# Mutational analysis of a helical minibinder against ribonuclease 3

The site considered here, on ribonuclease 3 from Pseudomonadota, poses a problem of mixed chemistry. Aliphatic side chains from its helices and loops lie among charged groups and exposed backbone, so a binder must cover nonpolar surface while compensating the polar groups it removes from water.

Target sequence: MASNILCRKIGYAFNHPKLLRQALTHRSHSLPHNERLEFLGDSILNCAVAGLIFRRFPDVTEGDLSRIRANLVNQQALAELAQTLELGGLIRFGEGELKSGGDRRPSILADTLEAVLGAIYLDGGFPEAERVVVSLFTPLLQGLDPQILSKDPKTLLQEYLQSRRLALPQYIVVAATGEAHQQQFQVECVVPKPSLRTAGTGASRRSAEQEAARQAYEQLQTQN

Starting minibinder, 64 residues: NEKEEIEINIVRNSRSRFMDIAEILLRQAIEDGNEAGARRLIKQMEIGEAKFARQIEEIRAKYA

Computed backbone of the complex, before any changes:
Amino acid sequence: MASNILCRKIGYAFNHPKLLRQALTHRSHSLPHNERLEFLGDSILNCAVAGLIFRRFPDVTEGDLSRIRANLVNQQALAELAQTLELGGLIRFGEGELKSGGDRRPSILADTLEAVLGAIYLDGGFPEAERVVVSLFTPLLQGLDPQILSKDPKTLLQEYLQSRRLALPQYIVVAATGEAHQQQFQVECVVPKPSLRTAGTGASRRSAEQEAARQAYEQLQTQN
Amino acid sequence: NEKEEIEINIVRNSRSRFMDIAEILLRQAIEDGNEAGARRLIKQMEIGEAKFARQIEEIRAKYA
Repeated sequence: MASNILCRKIGYAFNHPKLLRQALTHRSHSLPHNERLEFLGDSILNCAVAGLIFRRFPDVTEGDLSRIRANLVNQQALAELAQTLELGGLIRFGEGELKSGGDRRPSILADTLEAVLGAIYLDGGFPEAERVVVSLFTPLLQGLDPQILSKDPKTLLQEYLQSRRLALPQYIVVAATGEAHQQQFQVECVVPKPSLRTAGTGASRRSAEQEAARQAYEQLQTQN
Repeated sequence: NEKEEIEINIVRNSRSRFMDIAEILLRQAIEDGNEAGARRLIKQMEIGEAKFARQIEEIRAKYA
């Protein structure tokens, strides 16, 4: 009954209910307990979250992707997800562990969430486990547009024009003002065909060119 | 109210996580000279801040 609510919340129904029961069994209660499932689930979680952020932030470096993953899958983050799923009330504890507040302990909540993911993997395979992970973690990235930093506007414009066998854009610095610590560049992006000219500004030539290219790309998208 | 404080802390932690990720992305945008992307990201951070503040206000009203 209560575990059916969990399955609806995560969008997964177990073919082998014993796997879910094991995932919800703390070592203080009985065998088989969840620690081997936690071990497996840790690997599944890290792989699926890495895949999620790899696809969502294609222009982010490996080092920064690793820092983002660590932020998403740390004990506190997992314990908070477990709390929204109300896992604490579903875990089977020995009497002493329950009396000492084990059902609210962040480490136990986080470990149990990982164990549930390990159980899903054994029961339904990686695609099902990945789908559940993506559904749980995508909301944590809400409000960060996945395409805001993901594509280089000059590259997008170049690929667009090349695919149509059109001439490449030209970038012309129109103004460069200020001193080294406060420079401002003004650049125009000239597309010969279809004829258009856009402008961008920035603290560097590169950033001004990217803004001008973005404006040109957006205008070309609205013309079609 | 213990229940109110728990819910508020969940929102505060979500805000902190959101801002930490946004700052990682912002640093890379600045290093890459992507000033338009950096400005858009700063705007998303402002929108997120307002959203989290509104969520906290809703929680306080719920327990008022």

All structures and outcomes below are computed, and none has been measured in the laboratory. Each candidate carries binder mutations made on the incumbent, the best design so far, and these are carried forward only if the candidate replaces it.

## A22F + G37M + Q44H

Binder Ala22, in helix 1, and Gly37, in helix 2, only graze target Leu144 and Ile148, respectively. Binder Gln44 rests against target Leu144, Asp145 and Ile148 and hydrogen-bonds to the Asp145 backbone. The calculation strongly disfavors the three mutations. No reliable bound arrangement emerges; added bulk may crowd the target loop, but no single mutation can be blamed.

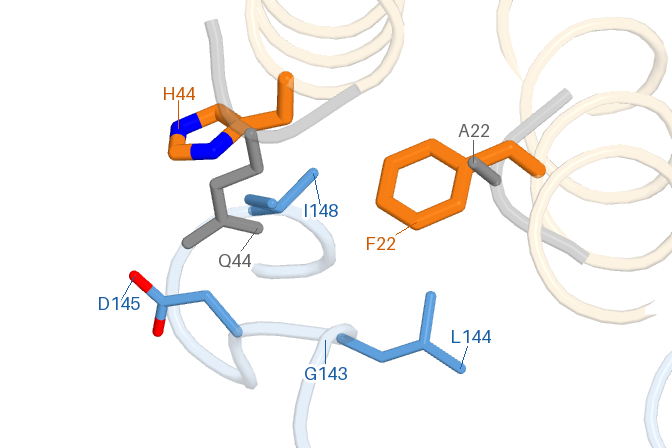
Q44H and A22F near target Leu144, Asp145 and Ile148, with old side chains gray, new ones orange and target residues blue. Only one of the repeated predictions is pictured each time, with dashes for its possible hydrogen bonds; the description keeps to bonds found in a majority of the models.

## K51R

Lys51, in binder helix 2, has no lasting contact with the target. Arginine brings a predicted gain, and the candidate becomes the incumbent. Arg51 hydrogen-bonds to the backbone of target Gln142, probably because its guanidinium group offers more reach and more donors than the lysine amine.

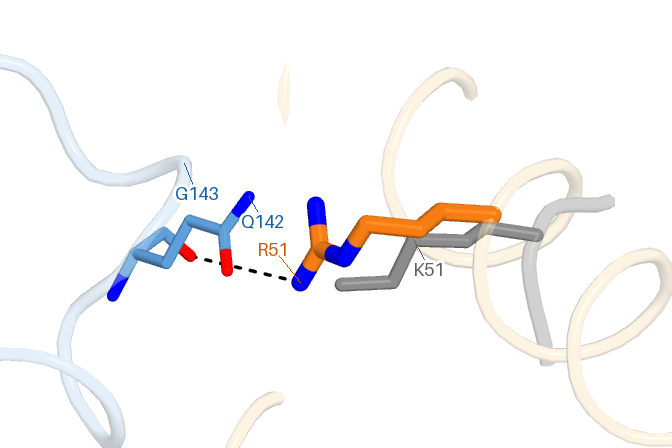
K51R beside target Gln142 and Gly143.

## R17F

In binder helix 1, Arg17 lies against target Ala77 and forms a salt bridge with Glu80. Phenylalanine is disfavored. The ring meets target Ala77, Glu80 and Leu140, but the salt bridge disappears, as does the hydrogen bond from binder Asn13 to Glu80. Nonpolar contact apparently cannot repay the loss of the carboxylate's partners.

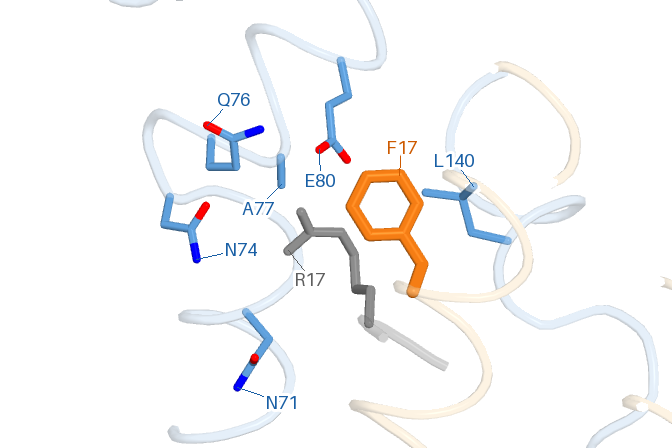
R17F with target Ala77, Glu80 and Leu140.

## I21F + Q28R + R51D

Binder Ile21 sits among target Ile68, Asn71, Leu72 and Leu144. Binder Gln28 hydrogen-bonds to the target backbone at Asp59 and Thr61, as Arg51 does at Gln142. The result is a predicted loss. Phe21 additionally reaches target Leu141 and Arg28 pairs with target Asp64, while Asp51 makes no stable contact. The missing bond to Gln142 or the bulkier ring could be responsible.

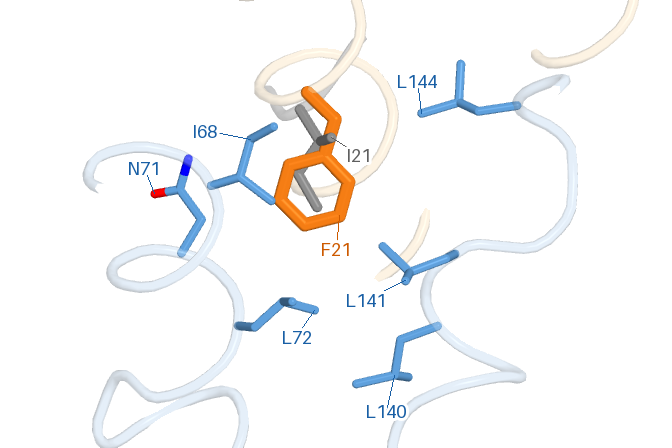
I21F among target Ile68, Leu72, Leu141 and Leu144.

## D20L

Asp20, in binder helix 1, scarcely reaches target Asn71. The calculation disfavors leucine here. Leu20 settles against Asn71, while binder Leu25 loses contact with target Leu144. A branched aliphatic group may be a poor partner for the amide, or may disturb neighboring packing.

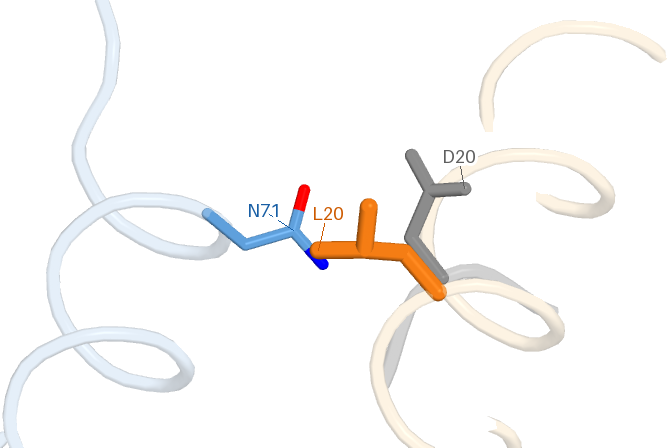
D20L next to target Asn71.

## R17Y + A29I + G37F

Binder Arg17 engages target Ala77 and Glu80, whereas binder Ala29 and Gly37 merely brush target Leu149 and Ile148. A large predicted loss follows, and the binder cannot be placed with confidence. Removing the salt bridge and enlarging two small residues near the loop are both plausible causes.

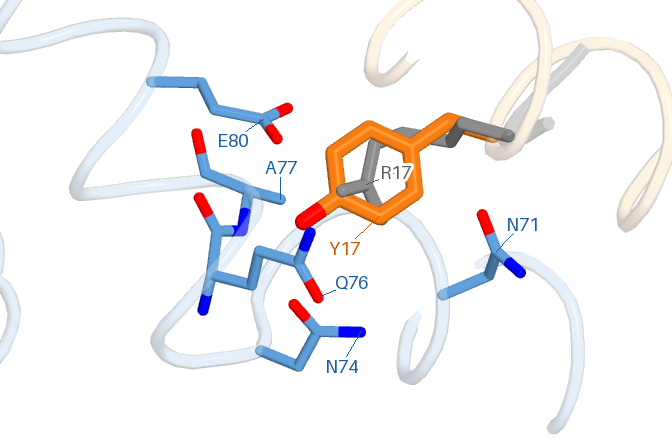
R17Y laid onto the incumbent's pose, near target Ala77 and Glu80.

## Q44K

Binder Gln44, which contacts target Leu144, Asp145 and Ile148, now changes alone. Lysine is favored by the calculation and joins Arg51 in the incumbent. It stays against Ile148 and exchanges the backbone hydrogen bond for a salt bridge with Asp145. Charge pairing may explain the gain, at least in this sequence background.

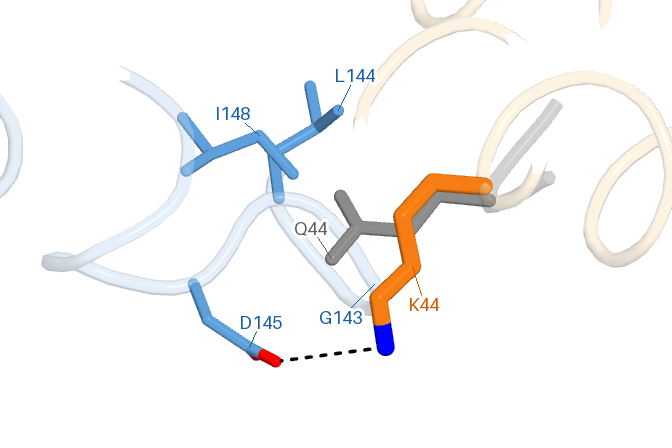
Q44K with target Leu144, Asp145 and Ile148.

## K44R

Binder Lys44 pairs with target Asp145 and leans on Ile148. With arginine the prediction is essentially unchanged, so lysine stays. Arg44 keeps both interactions and also touches target Gly143, suggesting that either cation serves here.

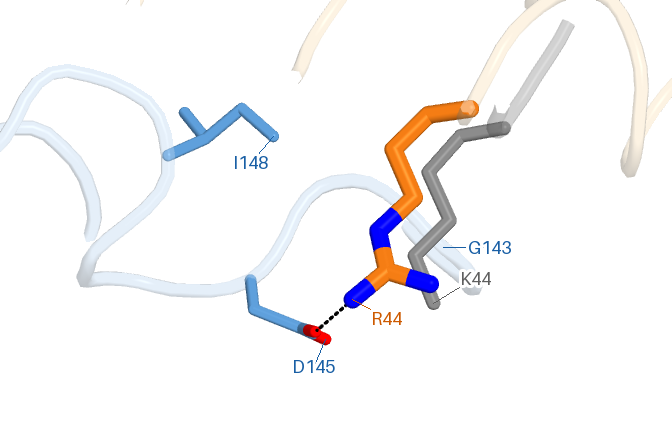
K44R beside target Gly143, Asp145 and Ile148.

## I21W + N34L + R51L

Binder Ile21 occupies the patch around target Ile68 and Leu72. Asn34, in the binder's loop, and Arg51 hydrogen-bond to the target backbone at Leu149 and Gln142, respectively. This combination is heavily disfavored and yields no dependable complex. Leucine side chains cannot make those bonds, and tryptophan may be too large, although the effects cannot be separated.

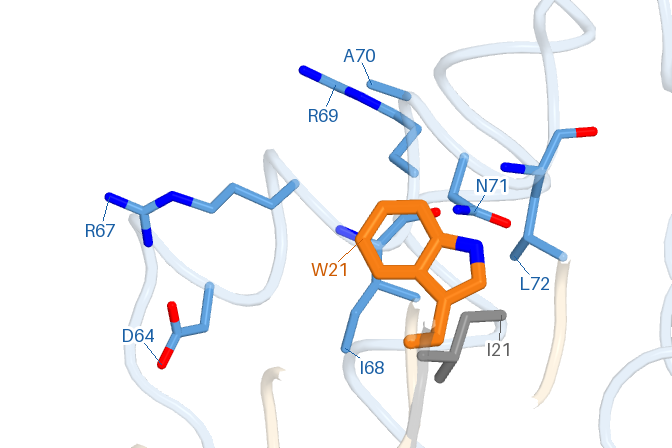
I21W superimposed on the incumbent's pose, with target Ile68, Asn71 and Leu72.

## D20F + L41V

Binder Asp20 lies at the margin of target Asn71, and Leu41, in binder helix 2, contacts target Ile148. Together the mutations give a predicted gain, and both are carried forward. Phe20 lies against target Arg67 and Asn71, and Val41 retains Ile148. Binder Ile21 shifts from target Asn71 to Phe57, while binder Gln28 leaves target Asp59 and Val60 for Leu149. A flat ring may suit the planar guanidinium and amide groups better than leucine does, but valine may also contribute.

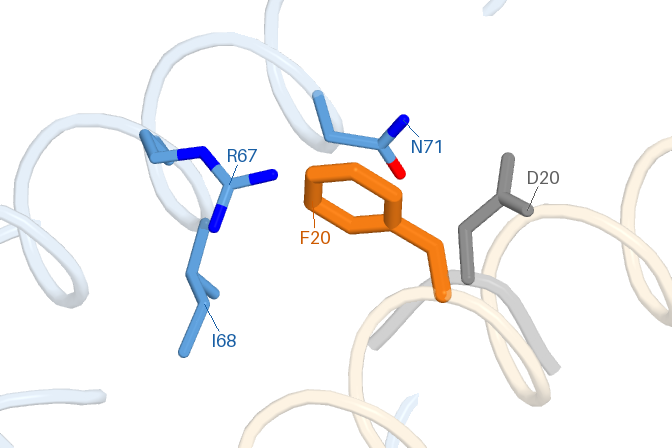
D20F with target Arg67, Ile68 and Asn71.

## R27M + R40E

Arg27, in binder helix 1, forms a salt bridge with target Asp64 close to the like charge of Arg67. Arg40, in helix 2, hydrogen-bonds to the target backbone at Ile148 and Ser150. The predicted loss is large, leaving no trustworthy pose. Any relief of repulsion is presumably outweighed, since methionine cannot form the salt bridge and glutamate cannot donate to backbone carbonyls.

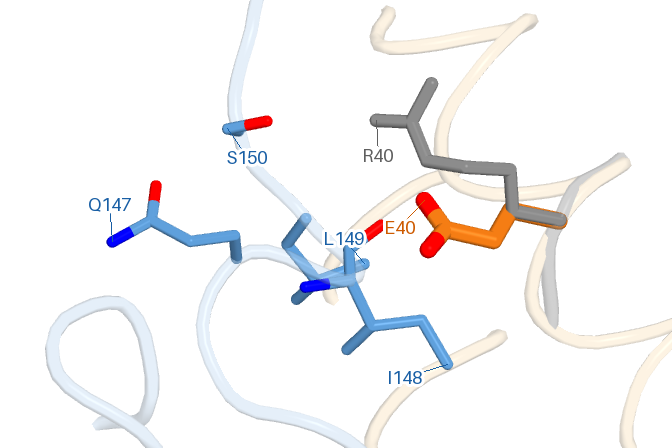
R40E laid onto the incumbent's pose, near target Ile148, Leu149 and Ser150.

## D32S + I42R + K44Q

Binder Asp32 skims target Lys151 and Glu159, binder Ile42 has no regular partner, and binder Lys44 pairs with target Asp145. The calculation is about neutral, and the incumbent stands. Ser32 and Arg42 remain peripheral, while Gln44 stays against target Gly143 and Ile148 without the salt bridge. That bridge seems dispensable in this background, unless the other mutations compensate.

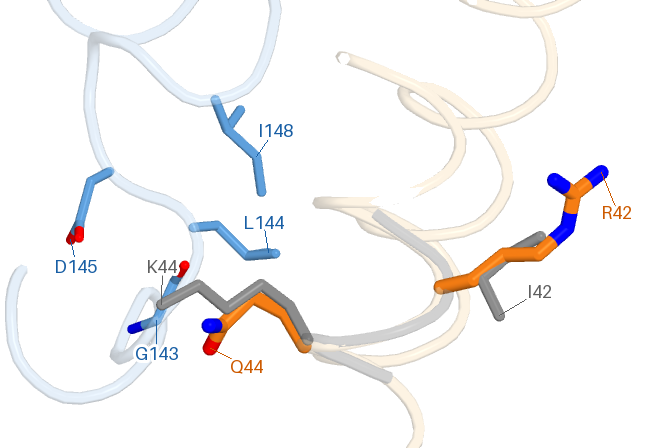
K44Q and I42R, with target Gly143, Asp145 and Ile148.

## R17Q + G37F

Binder Arg17 contacts target Asn71 and Ala77 and pairs with Glu80; binder Gly37 only grazes target Ile148 and Leu149. The candidate is strongly disfavored. Gln17 bonds to the Asn71 backbone and abandons Glu80. Phe37 meets target Pro146 and Leu149, while binder Leu25, Gln28 and Asn34 all lose their hold on Leu149. The ring may wedge the loop away, compounding the lost charge pair.

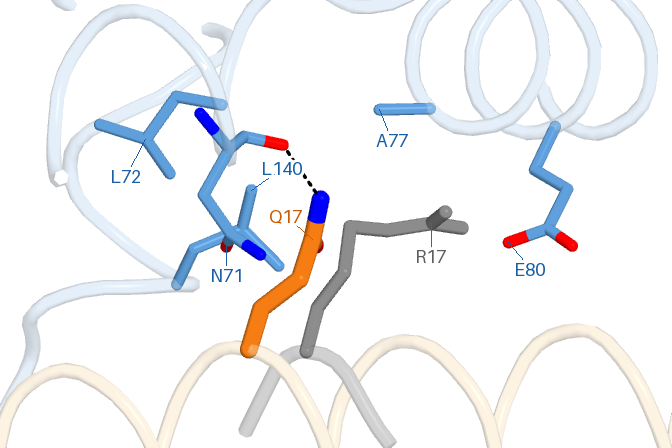
R17Q near target Asn71, Ala77 and Glu80.

## D32A

Asp32, near the end of binder helix 1, has only marginal contact with target Lys151 and Glu159. Alanine makes no appreciable predicted difference and is not retained. Ala32 has no steady partner, which suggests that the carboxylate contributes little.

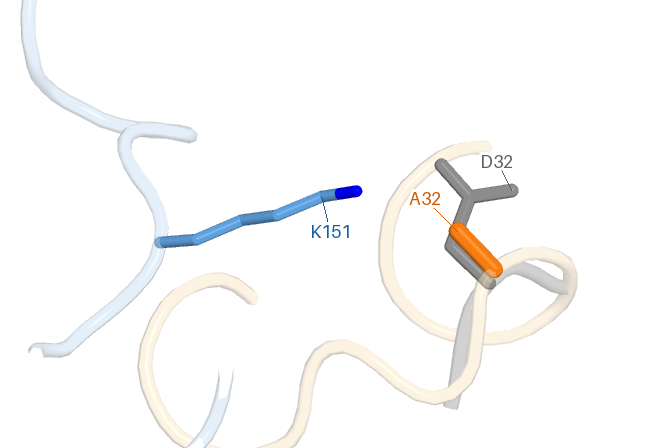
D32A near target Lys151.

## F20N + R40F

Binder Phe20 covers target Arg67 and Asn71, and binder Arg40 bonds to the target backbone at Ile148 and Ser150. The pair comes out roughly level with the incumbent, which is kept. Asn20 hydrogen-bonds to Asn71, Phe40 rests on target Ile148 and Arg214, and binder Asn13 gains a bond to target Gln76. New interactions may offset those surrendered.

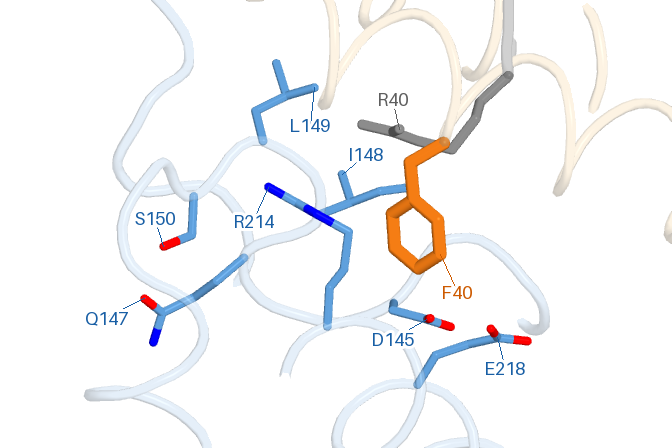
R40F with target Ile148, Ser150 and Arg214.

## N13G + Q28K + I47E

In binder helix 1, Asn13 hydrogen-bonds to target Glu80 and Gln28 touches target Leu149; Ile47, in helix 2, makes no persistent contact. The calculation favors this candidate, making it the incumbent. Gly13 hardly reaches Glu80, Lys28 keeps Leu149, Glu47 remains unengaged, and binder Lys44 loses its salt bridge. These contacts do not explain the gain.

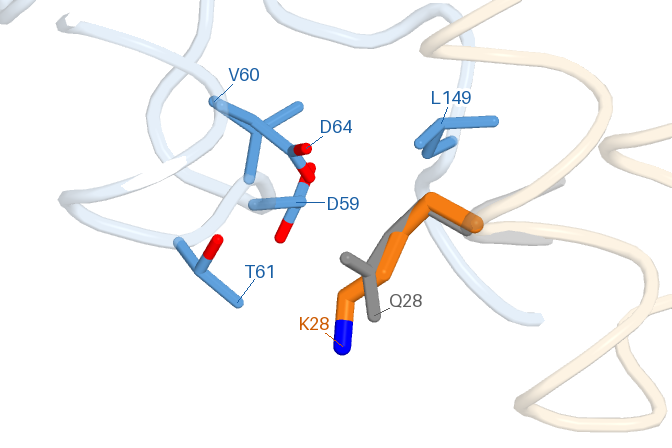
Q28K with target Asp59, Asp64 and Leu149.

## I21Y

Binder Ile21 nestles among target Phe57, Ile68, Leu72 and Leu144. Tyrosine produces a large predicted loss. It hydrogen-bonds to target Asn71 and reaches Leu141 but gives up Phe57 and Leu144, and binder Arg51 detaches from target Gln142. Consistent with the phenylalanine and tryptophan candidates, an aromatic ring probably fits this patch poorly.

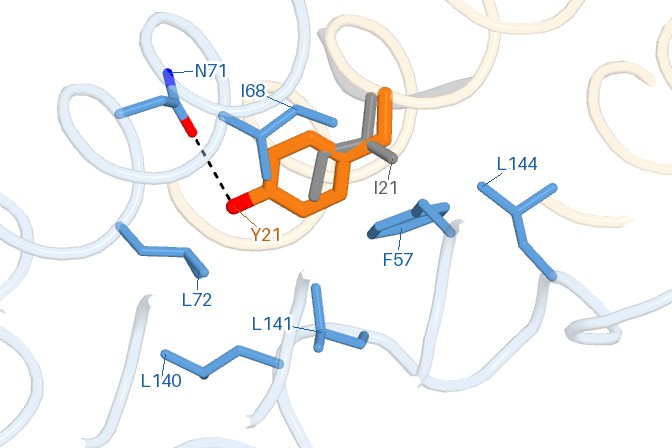
I21Y among target Phe57, Ile68, Asn71, Leu72 and Leu144.

## The resulting design

The best design overall carries N13G + D20F + Q28K + L41V + Q44K + I47E + K51R. The calculation strongly favors it over the start and predicts its interface with confidence.

Final sequence: NEKEEIEINIVRGSRSRFMFIAEILLRKAIEDGNEAGARRVIKKMEEGEARFARQIEEIRAKYA

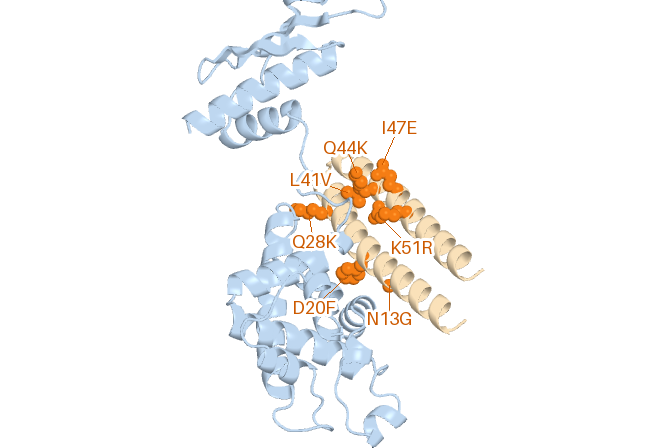
The whole final complex, with the target pale blue, the binder pale orange and side chains that differ from the start as orange spheres.

## What the predictions favor at this site

Along binder helix 1, the predictions favor an aliphatic center, with Ile21, Ile24 and Leu25 covering the surface formed by target Phe57, Ile68, Leu72 and Leu144. Beside it, binder Arg17 supplies a positive partner for target Glu80. Position 20 accommodates phenylalanine against target Arg67 and Asn71, or asparagine when accompanied by R40F, whereas leucine is disfavored.

The target loop is held largely through its backbone, by binder Asn34, Arg40 and Arg51, although only Arg51 has support from an isolated mutation. Binder Val41 and Lys44 rest on target Ile148, and arginine serves about as well at position 44, where a salt bridge is not consistently needed. Position 32 tolerates small neutral residues.

The clearest changes to avoid are an aromatic residue at position 21 and loss of the cation at position 17. Bulk at binder Gly37 and the pair R27M + R40E also accompany large predicted losses, though that evidence comes only from combined mutations.